Picture the patch of the target that the binder covers: a stretch of strand lying beside helices, with a greasy centre of leucines, a valine and a phenylalanine. Around that centre sit several positive charges and one acid. What should a binder place against such a surface? The target is a toxin from Gammaproteobacteria, and the binder is a nanobody, a single antibody domain that makes contact mainly through three loops, CDR1, CDR2 and CDR3. Every verdict on binding here is a prediction drawn from a modelled interface, and the structures are computed too; nothing has been measured.

The target's sequence: MNDKSVRKHIKVTAKARNDLLEIGNFTESKWGRSQRNHYLKQMDEAFNLIGDSPKIGKDRSHVLAGYRSFQQGSHVIYYRESETIEIIRVLHERMDVERHIQKA

The starting nanobody, numbered straight along the chain: QVQLVESGGGLVQAGGSLRLSCAASGATDSGYTMTWFRQAPGKEREFVAAVNLLSGSTTYLPSVKGRFTISRDNAKNTVYLQMSSLKPEDTAVYYCGGSRGTGVTRPEYVDYWGQGTQVTVSS

How does this nanobody sit in the model? In CDR1, the backbones of Asp29 and Gly31 hydrogen-bond to the target's Arg17, while Tyr32 lies against Val12, Asp44 and Phe47 and hydrogen-bonds to Asp44. In CDR2, Leu54 rests on Arg17, Leu20 and Leu21, its backbone bonding to Arg36, and Ser55 touches Leu40. In CDR3, Arg100 and Thr102 pair backbone to backbone with the target's Val12 and Ile10, and Tyr109 covers His9. Two binder arginines face like charges: Arg72 near Arg36, and Arg100 near Lys11.

Let us begin with that last clash. I'm sorry to bother you, but could you say whether tyrosine in place of Arg100 is a favourable change for binding the target? Arg100 brings its positive charge close to Lys11 and pairs through its backbone with Val12. No, unfavourable, and by a large predicted margin, so the starting design stays. The pairing with Val12 survives and the like charge is gone, but Asp29's backbone bond to Arg17 and Leu54's contact with Arg17 both disappear. Perhaps the bulky ring is hard to house here; the contacts do not settle it.

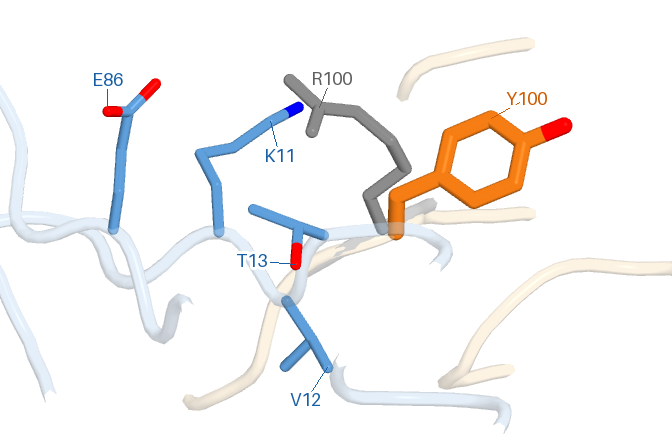
Tyrosine (orange) in place of the binder's Arg100 (gray), with the target's Lys11, Val12, Thr13 and Glu86 in blue. Dashes in these pictures mark polar contacts in a single prediction; a bond that most other predictions lack is treated as absent in the text.

Now the far end of CDR3. Predict the outcome of asparagine in place of Tyr109, the residue that covers His9, on complex formation with the target. Complex formation is predicted to be strongly disfavoured, and the edit is dropped. The model no longer settles on a reliable placement, so there are no new contacts to read. Asparagine is small, polar and uncharged, and may simply offer His9 too little.

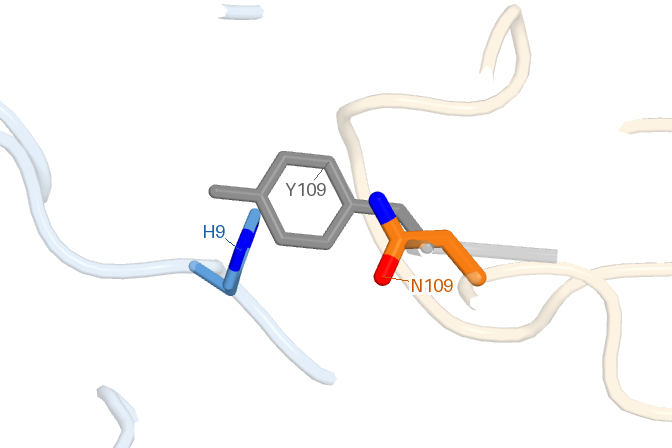
Asparagine in place of the binder's Tyr109, near the target's His9.

If you have time, could you check whether leucine in place of Ser57 gives the target a stronger partner than the running best, still the starting design? Ser57, in CDR2, only grazes Lys41. No, a weaker one, the prediction says, and the edit is set aside. Leu57 now leans on Asp44, while Asp29's backbone bond and Leu54's contact, both with Arg17, are lost. A greasy side chain is probably poor company for an acid.

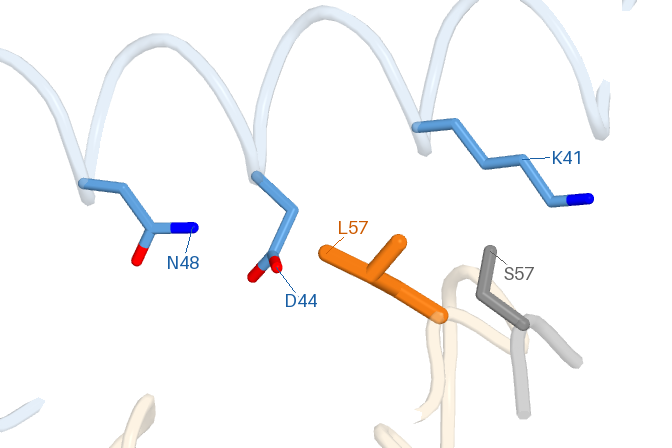
Leucine in place of the binder's Ser57, with the target's Lys41, Asp44 and Asn48.

Rate serine in place of Thr102: helps, hurts, or neutral? Thr102 pairs backbone to backbone with Ile10 and rests against it. It helps, the prediction says, and the edit is carried forward. Ser102 keeps both contacts with Ile10 and adds hydrogen bonds to Asp44 and Asn48, though Asp29's backbone bond to Arg17 is lost. The smaller side chain may fit more easily beside these polar neighbours.

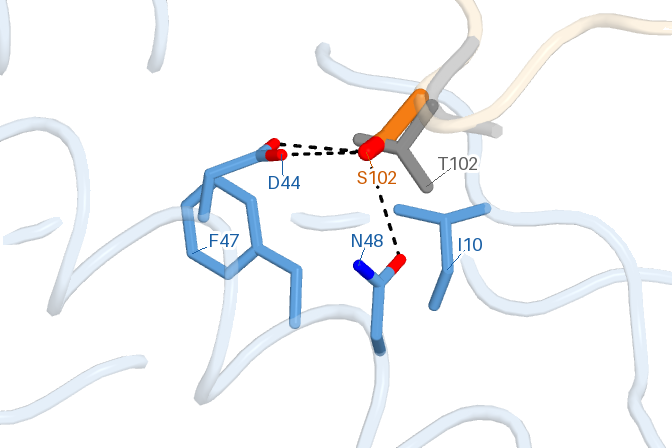
Serine in place of the binder's Thr102, with the target's Ile10, Asp44, Phe47 and Asn48.

With Ser102 in place, is isoleucine in place of Leu54 a favourable change? Leu54 lies on Leu20 and Leu21, and its backbone bonds to Arg36. Neutral, neither favourable nor harmful, as predicted, so Leu54 stays. Ile54 keeps all of that and also touches Arg17 and Leu40, while Asp29's backbone bond to Arg17 returns. One greasy, branched side chain has replaced another of the same size, which may be why so little changes.

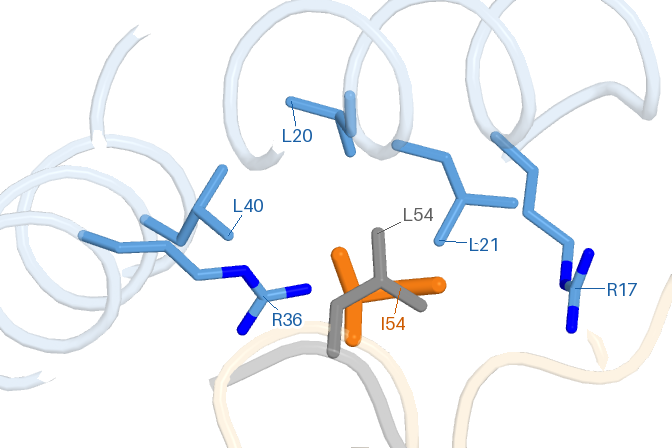
Isoleucine in place of the binder's Leu54, with the target's Arg17, Leu20, Leu21, Arg36 and Leu40.

Next come two edits at once: arginine in place of Tyr32, and tyrosine in place of Arg100. What happens to complex formation? Tyr32 touches Val12, Asp44 and Phe47 and hydrogen-bonds to Asp44; Arg100 pairs with Val12 through its backbone. The complex is predicted to be strongly disfavoured, and both edits are dropped. Arg32 does form a salt bridge with Asp44 and still touches Phe47, and Tyr100 finds Arg17, but the whole pose shifts. The pairing with Val12 goes, as do Leu54's contacts with Leu20 and Leu21. One salt bridge probably cannot repay that, though the round cannot say which edit does the harm.

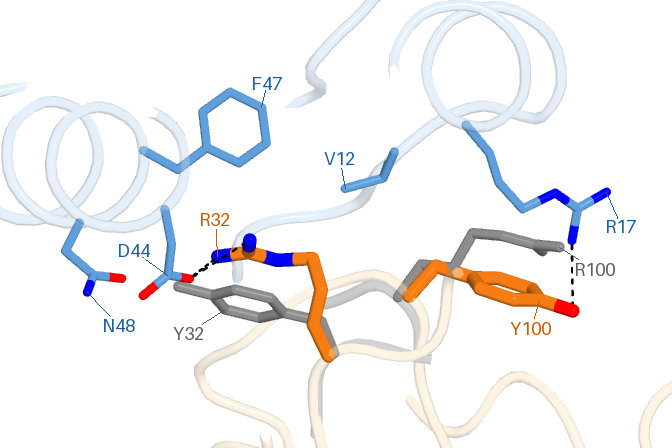
Arginine in place of the binder's Tyr32 and tyrosine in place of Arg100, with the target's Val12, Arg17, Asp44, Phe47 and Asn48.

What about a residue that makes no steady contact at all? Does tryptophan in place of Thr105, in CDR3, give a stronger partner than the running best? No, a much weaker one is predicted, and Thr105 stays. The model finds no placement it can trust, so the contacts cannot explain the fall. A large aromatic side chain may disturb a loop that a small one leaves in peace.

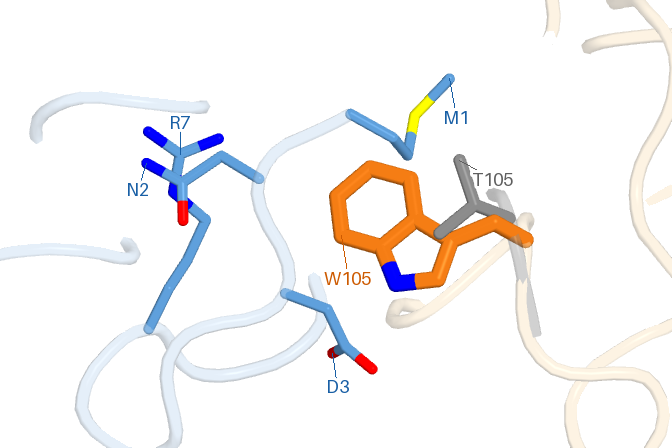
Tryptophan in place of the binder's Thr105, with the target's Met1, Asn2, Asp3 and Arg7.

Here is a finer test. Rate phenylalanine in place of Tyr32, an edit that removes little more than a hydroxyl from the residue bonded to Asp44. It hurts, and badly, according to the prediction; the tyrosine stays. Phe32 touches Val12 and Leu20, but the hydrogen bond to Asp44 is gone, along with the contacts to Asp44 and Phe47. The ring alone, it seems, is not enough beside an acid.

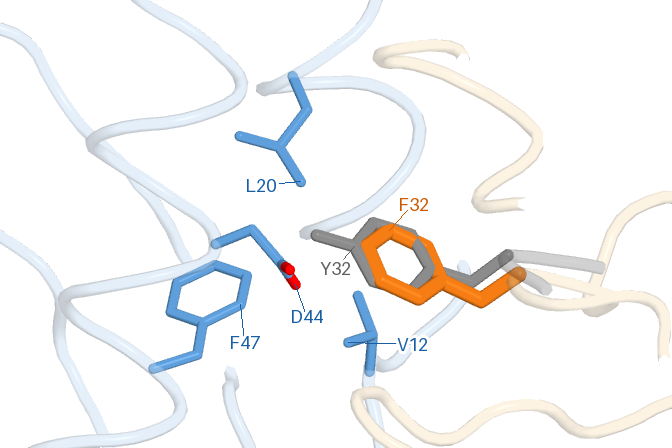
Phenylalanine in place of the binder's Tyr32, with the target's Val12, Leu20, Asp44 and Phe47.

Arg17 and Arg36 are both positive, so would an acid suit the spot between them? Consider glutamate in place of Leu54, which lies on Leu20 and Leu21, together with glutamine in place of Val104, which only brushes His9. Is the pair favourable? No, it is predicted to be highly unfavourable, and neither edit is kept. No dependable pose emerges. A charge set against leucines is a likely culprit, but the two edits were never separated.

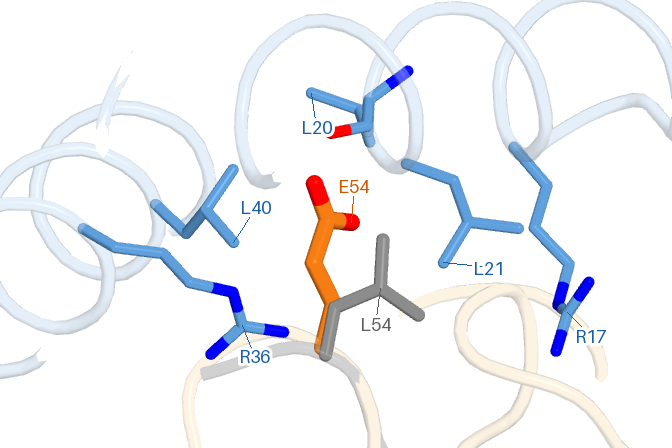
Glutamate in place of the binder's Leu54, with the target's Arg17, Leu20, Leu21, Arg36 and Leu40.

Back to position 100, this time with threonine in place of Arg100, whose backbone pairs with Val12. What becomes of the complex? Its formation is predicted to be favoured, and Thr100 joins Ser102 in the running best. The pairing with Val12 is untouched, and Asp29's backbone bond to Arg17 returns. Threonine takes a positive charge away from the neighbourhood of Lys11 without adding a bulky ring, which may be why it succeeds where tyrosine did not.

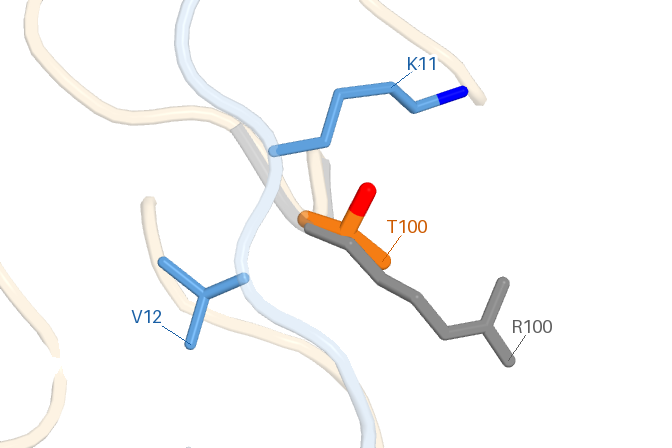
Threonine in place of the binder's Arg100, with the target's Lys11 and Val12.

Does the next pair make a stronger partner: threonine in place of Ser57, which touches Lys41, and aspartate in place of Tyr109, which covers His9? No, an equivalent one, by prediction, so the running best stands. Thr57 still touches Lys41. Asp109 stays against His9 and hydrogen-bonds to it, while Ser55 loses its contact with Lys41. The new polar bond may make up for the lost ring, though the two edits could also be offsetting each other.

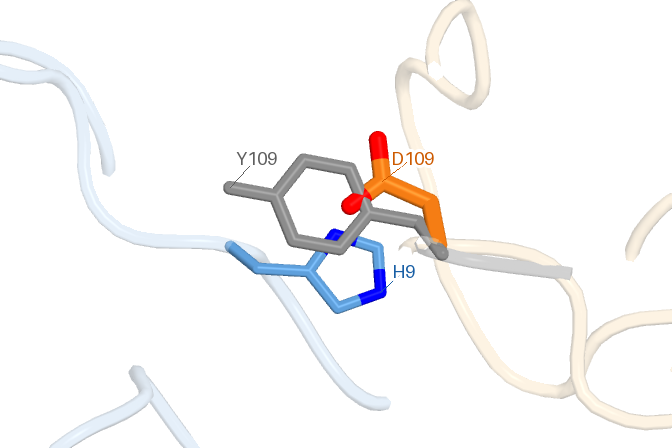
Aspartate in place of the binder's Tyr109, near the target's His9.

Would more grease help in CDR2? Rate methionine in place of Ser55, which touches Leu40 and Lys41. It hurts, with a large predicted loss, and Ser55 stays. Yet Met55 reaches Leu20, Leu40 and Asp44, and Asp29 swaps its backbone bond to Arg17 for a salt bridge. Tyr32 does lose its contact with Asp44, so the longer side chain may be crowding its neighbours, but the contacts do not fully account for so large a drop.

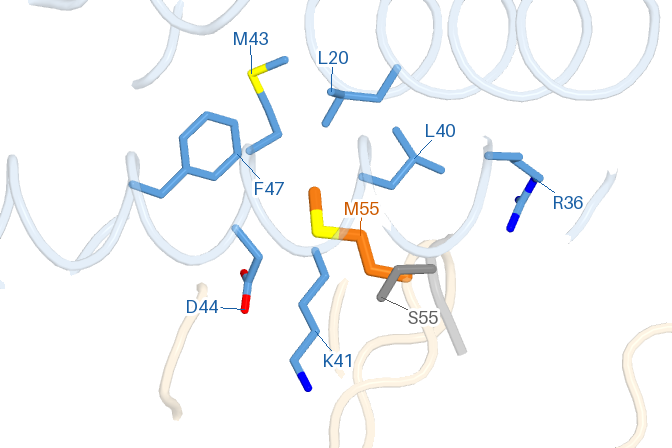
Methionine in place of the binder's Ser55, with the target's Leu20, Arg36, Leu40, Lys41, Met43, Asp44 and Phe47.

Lys41 seems to invite an opposite charge. Is aspartate in place of Ser57, which already touches that lysine, a favourable change? Neutral, the prediction says, and the serine stays. Asp57 keeps the contact and gains a salt bridge with Lys41. Charged groups must give up water to pair, which may cancel the gain.

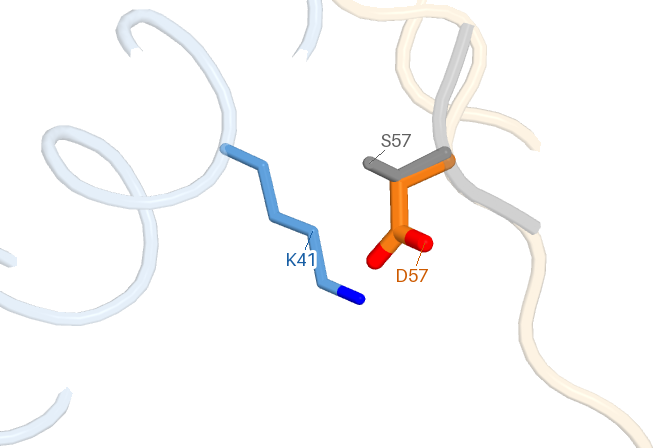
Aspartate in place of the binder's Ser57, near the target's Lys41.

Now alanine in place of Gly31, whose backbone bonds to Arg17, together with phenylalanine in place of Leu54, which rests on Arg17, Leu20 and Leu21 while its backbone bonds to Arg36. What is the effect on complex formation? It is predicted to be favoured, and both edits are carried forward. Two backbone bonds vanish, and Ala31 has only a slight touch on Arg17. Phe54 still covers Arg17, Leu20 and Leu21, Tyr32 now reaches Leu20, and Asn52 hydrogen-bonds to Asp44. A broad aromatic side chain suits a greasy patch, but the credit cannot be divided between the two edits.

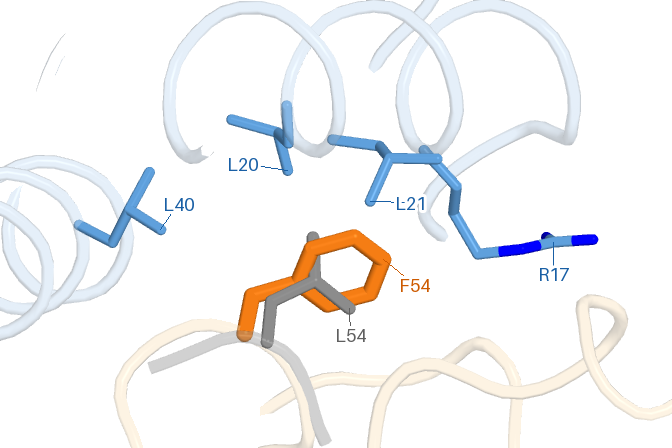
Phenylalanine in place of the binder's Leu54, with the target's Arg17, Leu20, Leu21 and Leu40.

Does His9 need an aromatic partner? Check whether leucine in place of Tyr109 makes a stronger partner than the running best. No, an equivalent one is predicted, and the tyrosine stays. Leu109 still lies against His9, so greasy bulk may serve about as well as a ring.

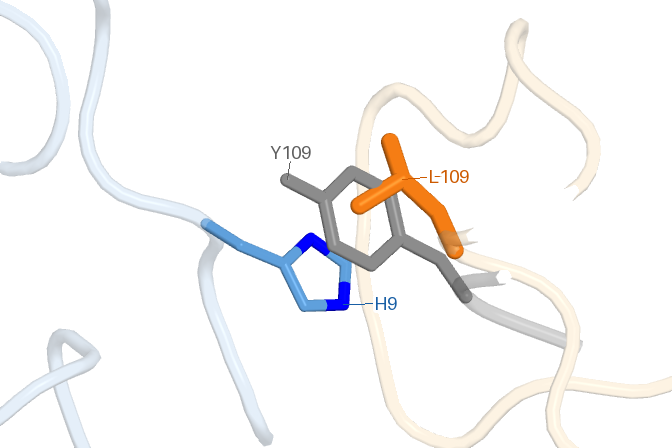
Leucine in place of the binder's Tyr109, near the target's His9.

Rate another pair: leucine in place of Tyr32, which touches Val12, Leu20, Asp44 and Phe47 and hydrogen-bonds to Asp44, and leucine in place of Phe54, which covers Arg17, Leu20 and Leu21. The pair hurts, by prediction, and is dropped. Leu54 keeps its contacts and regains the backbone bond to Arg36, Ala31's backbone bonds to Arg17, and Ser55 and Ser57 both hydrogen-bond to Asp44. But Leu32 touches only Val12, and Ser102 loses its bonds to Asp44 and Asn48. Losing tyrosine's polar group probably matters, though the edits came together.

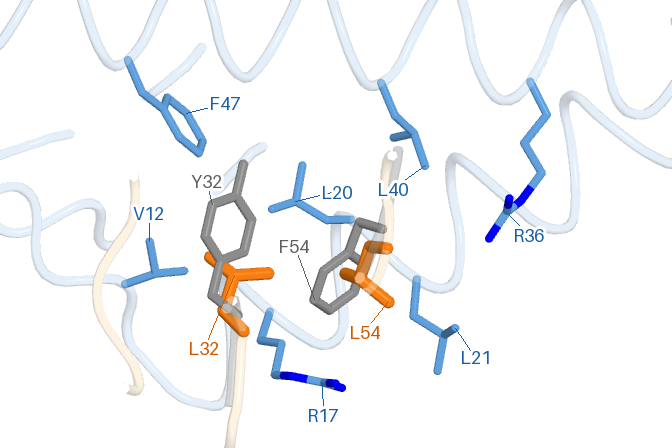
Leucine in place of the binder's Tyr32 and Phe54, with the target's Val12, Arg17, Leu20, Leu21, Arg36, Leu40 and Phe47.

Finally, is it favourable to put aspartate in place of Ser30, which just grazes Arg17, and leucine in place of Gly101, which skims His9, Ile10 and Lys11? No, very unfavourable, according to the prediction, and neither is kept. Asp30 still does no more than graze Arg17. Leu101 presses on His9 and Lys11, and Tyr109 gains a hydrogen bond to His9, so the listed contacts look richer, not poorer. A side chain where glycine had none may crowd the loop, but that is a guess, and the edits were not separated.

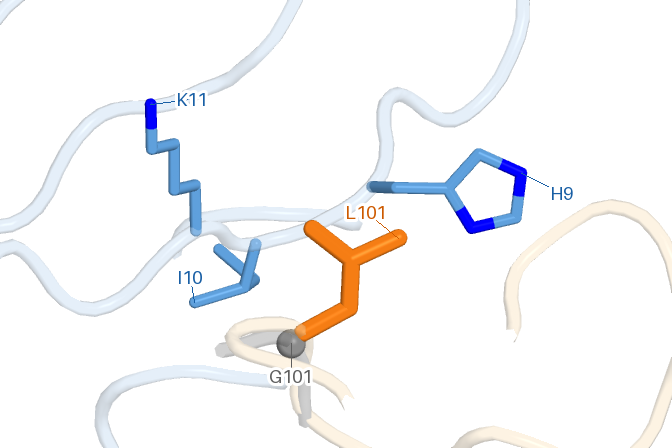
Leucine in place of the binder's Gly101, with the target's His9, Ile10 and Lys11.

Which design stands at the end? It is the one carrying alanine at 31, phenylalanine at 54, threonine at 100 and serine at 102, and it is predicted to bind far better than the start.

The best design: QVQLVESGGGLVQAGGSLRLSCAASGATDSAYTMTWFRQAPGKEREFVAAVNLFSGSTTYLPSVKGRFTISRDNAKNTVYLQMSSLKPEDTAVYYCGGSTGSGVTRPEYVDYWGQGTQVTVSS

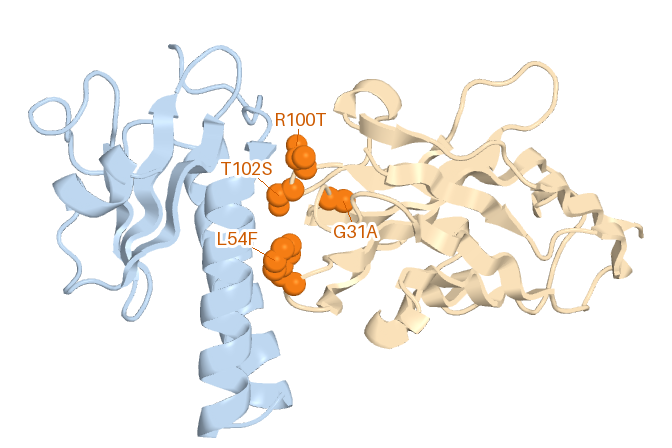
The whole complex, target in pale blue and binder in pale orange, with the side chains that differ from the start shown as orange spheres.

So what does this target want from a binder? The predictions favor a tyrosine at 32, which meets both the greasy surface and Asp44; phenylalanine there falls far short, and arginine and leucine also fail, though each came with a second edit. At 54 they favor a greasy side chain against Leu20 and Leu21. Leucine and isoleucine look equal, phenylalanine came in with a winning pair, and glutamate sank with its partner. Along the strand, they favor residues that keep the backbone pairing: a small, uncharged threonine at 100, not arginine or tyrosine, and a serine at 102 that can also reach Asp44 and Asn48.

Over His9, tyrosine and leucine serve alike at 109, aspartate held level alongside another edit, and asparagine is best avoided. Position 57 accepts serine or aspartate, and probably threonine, but not leucine. Keep 55 small and leave Thr105 alone; Gly101 is probably best left too. Above all, do not simply count contacts: methionine at 55 gained greasy ones and was still predicted to be much worse.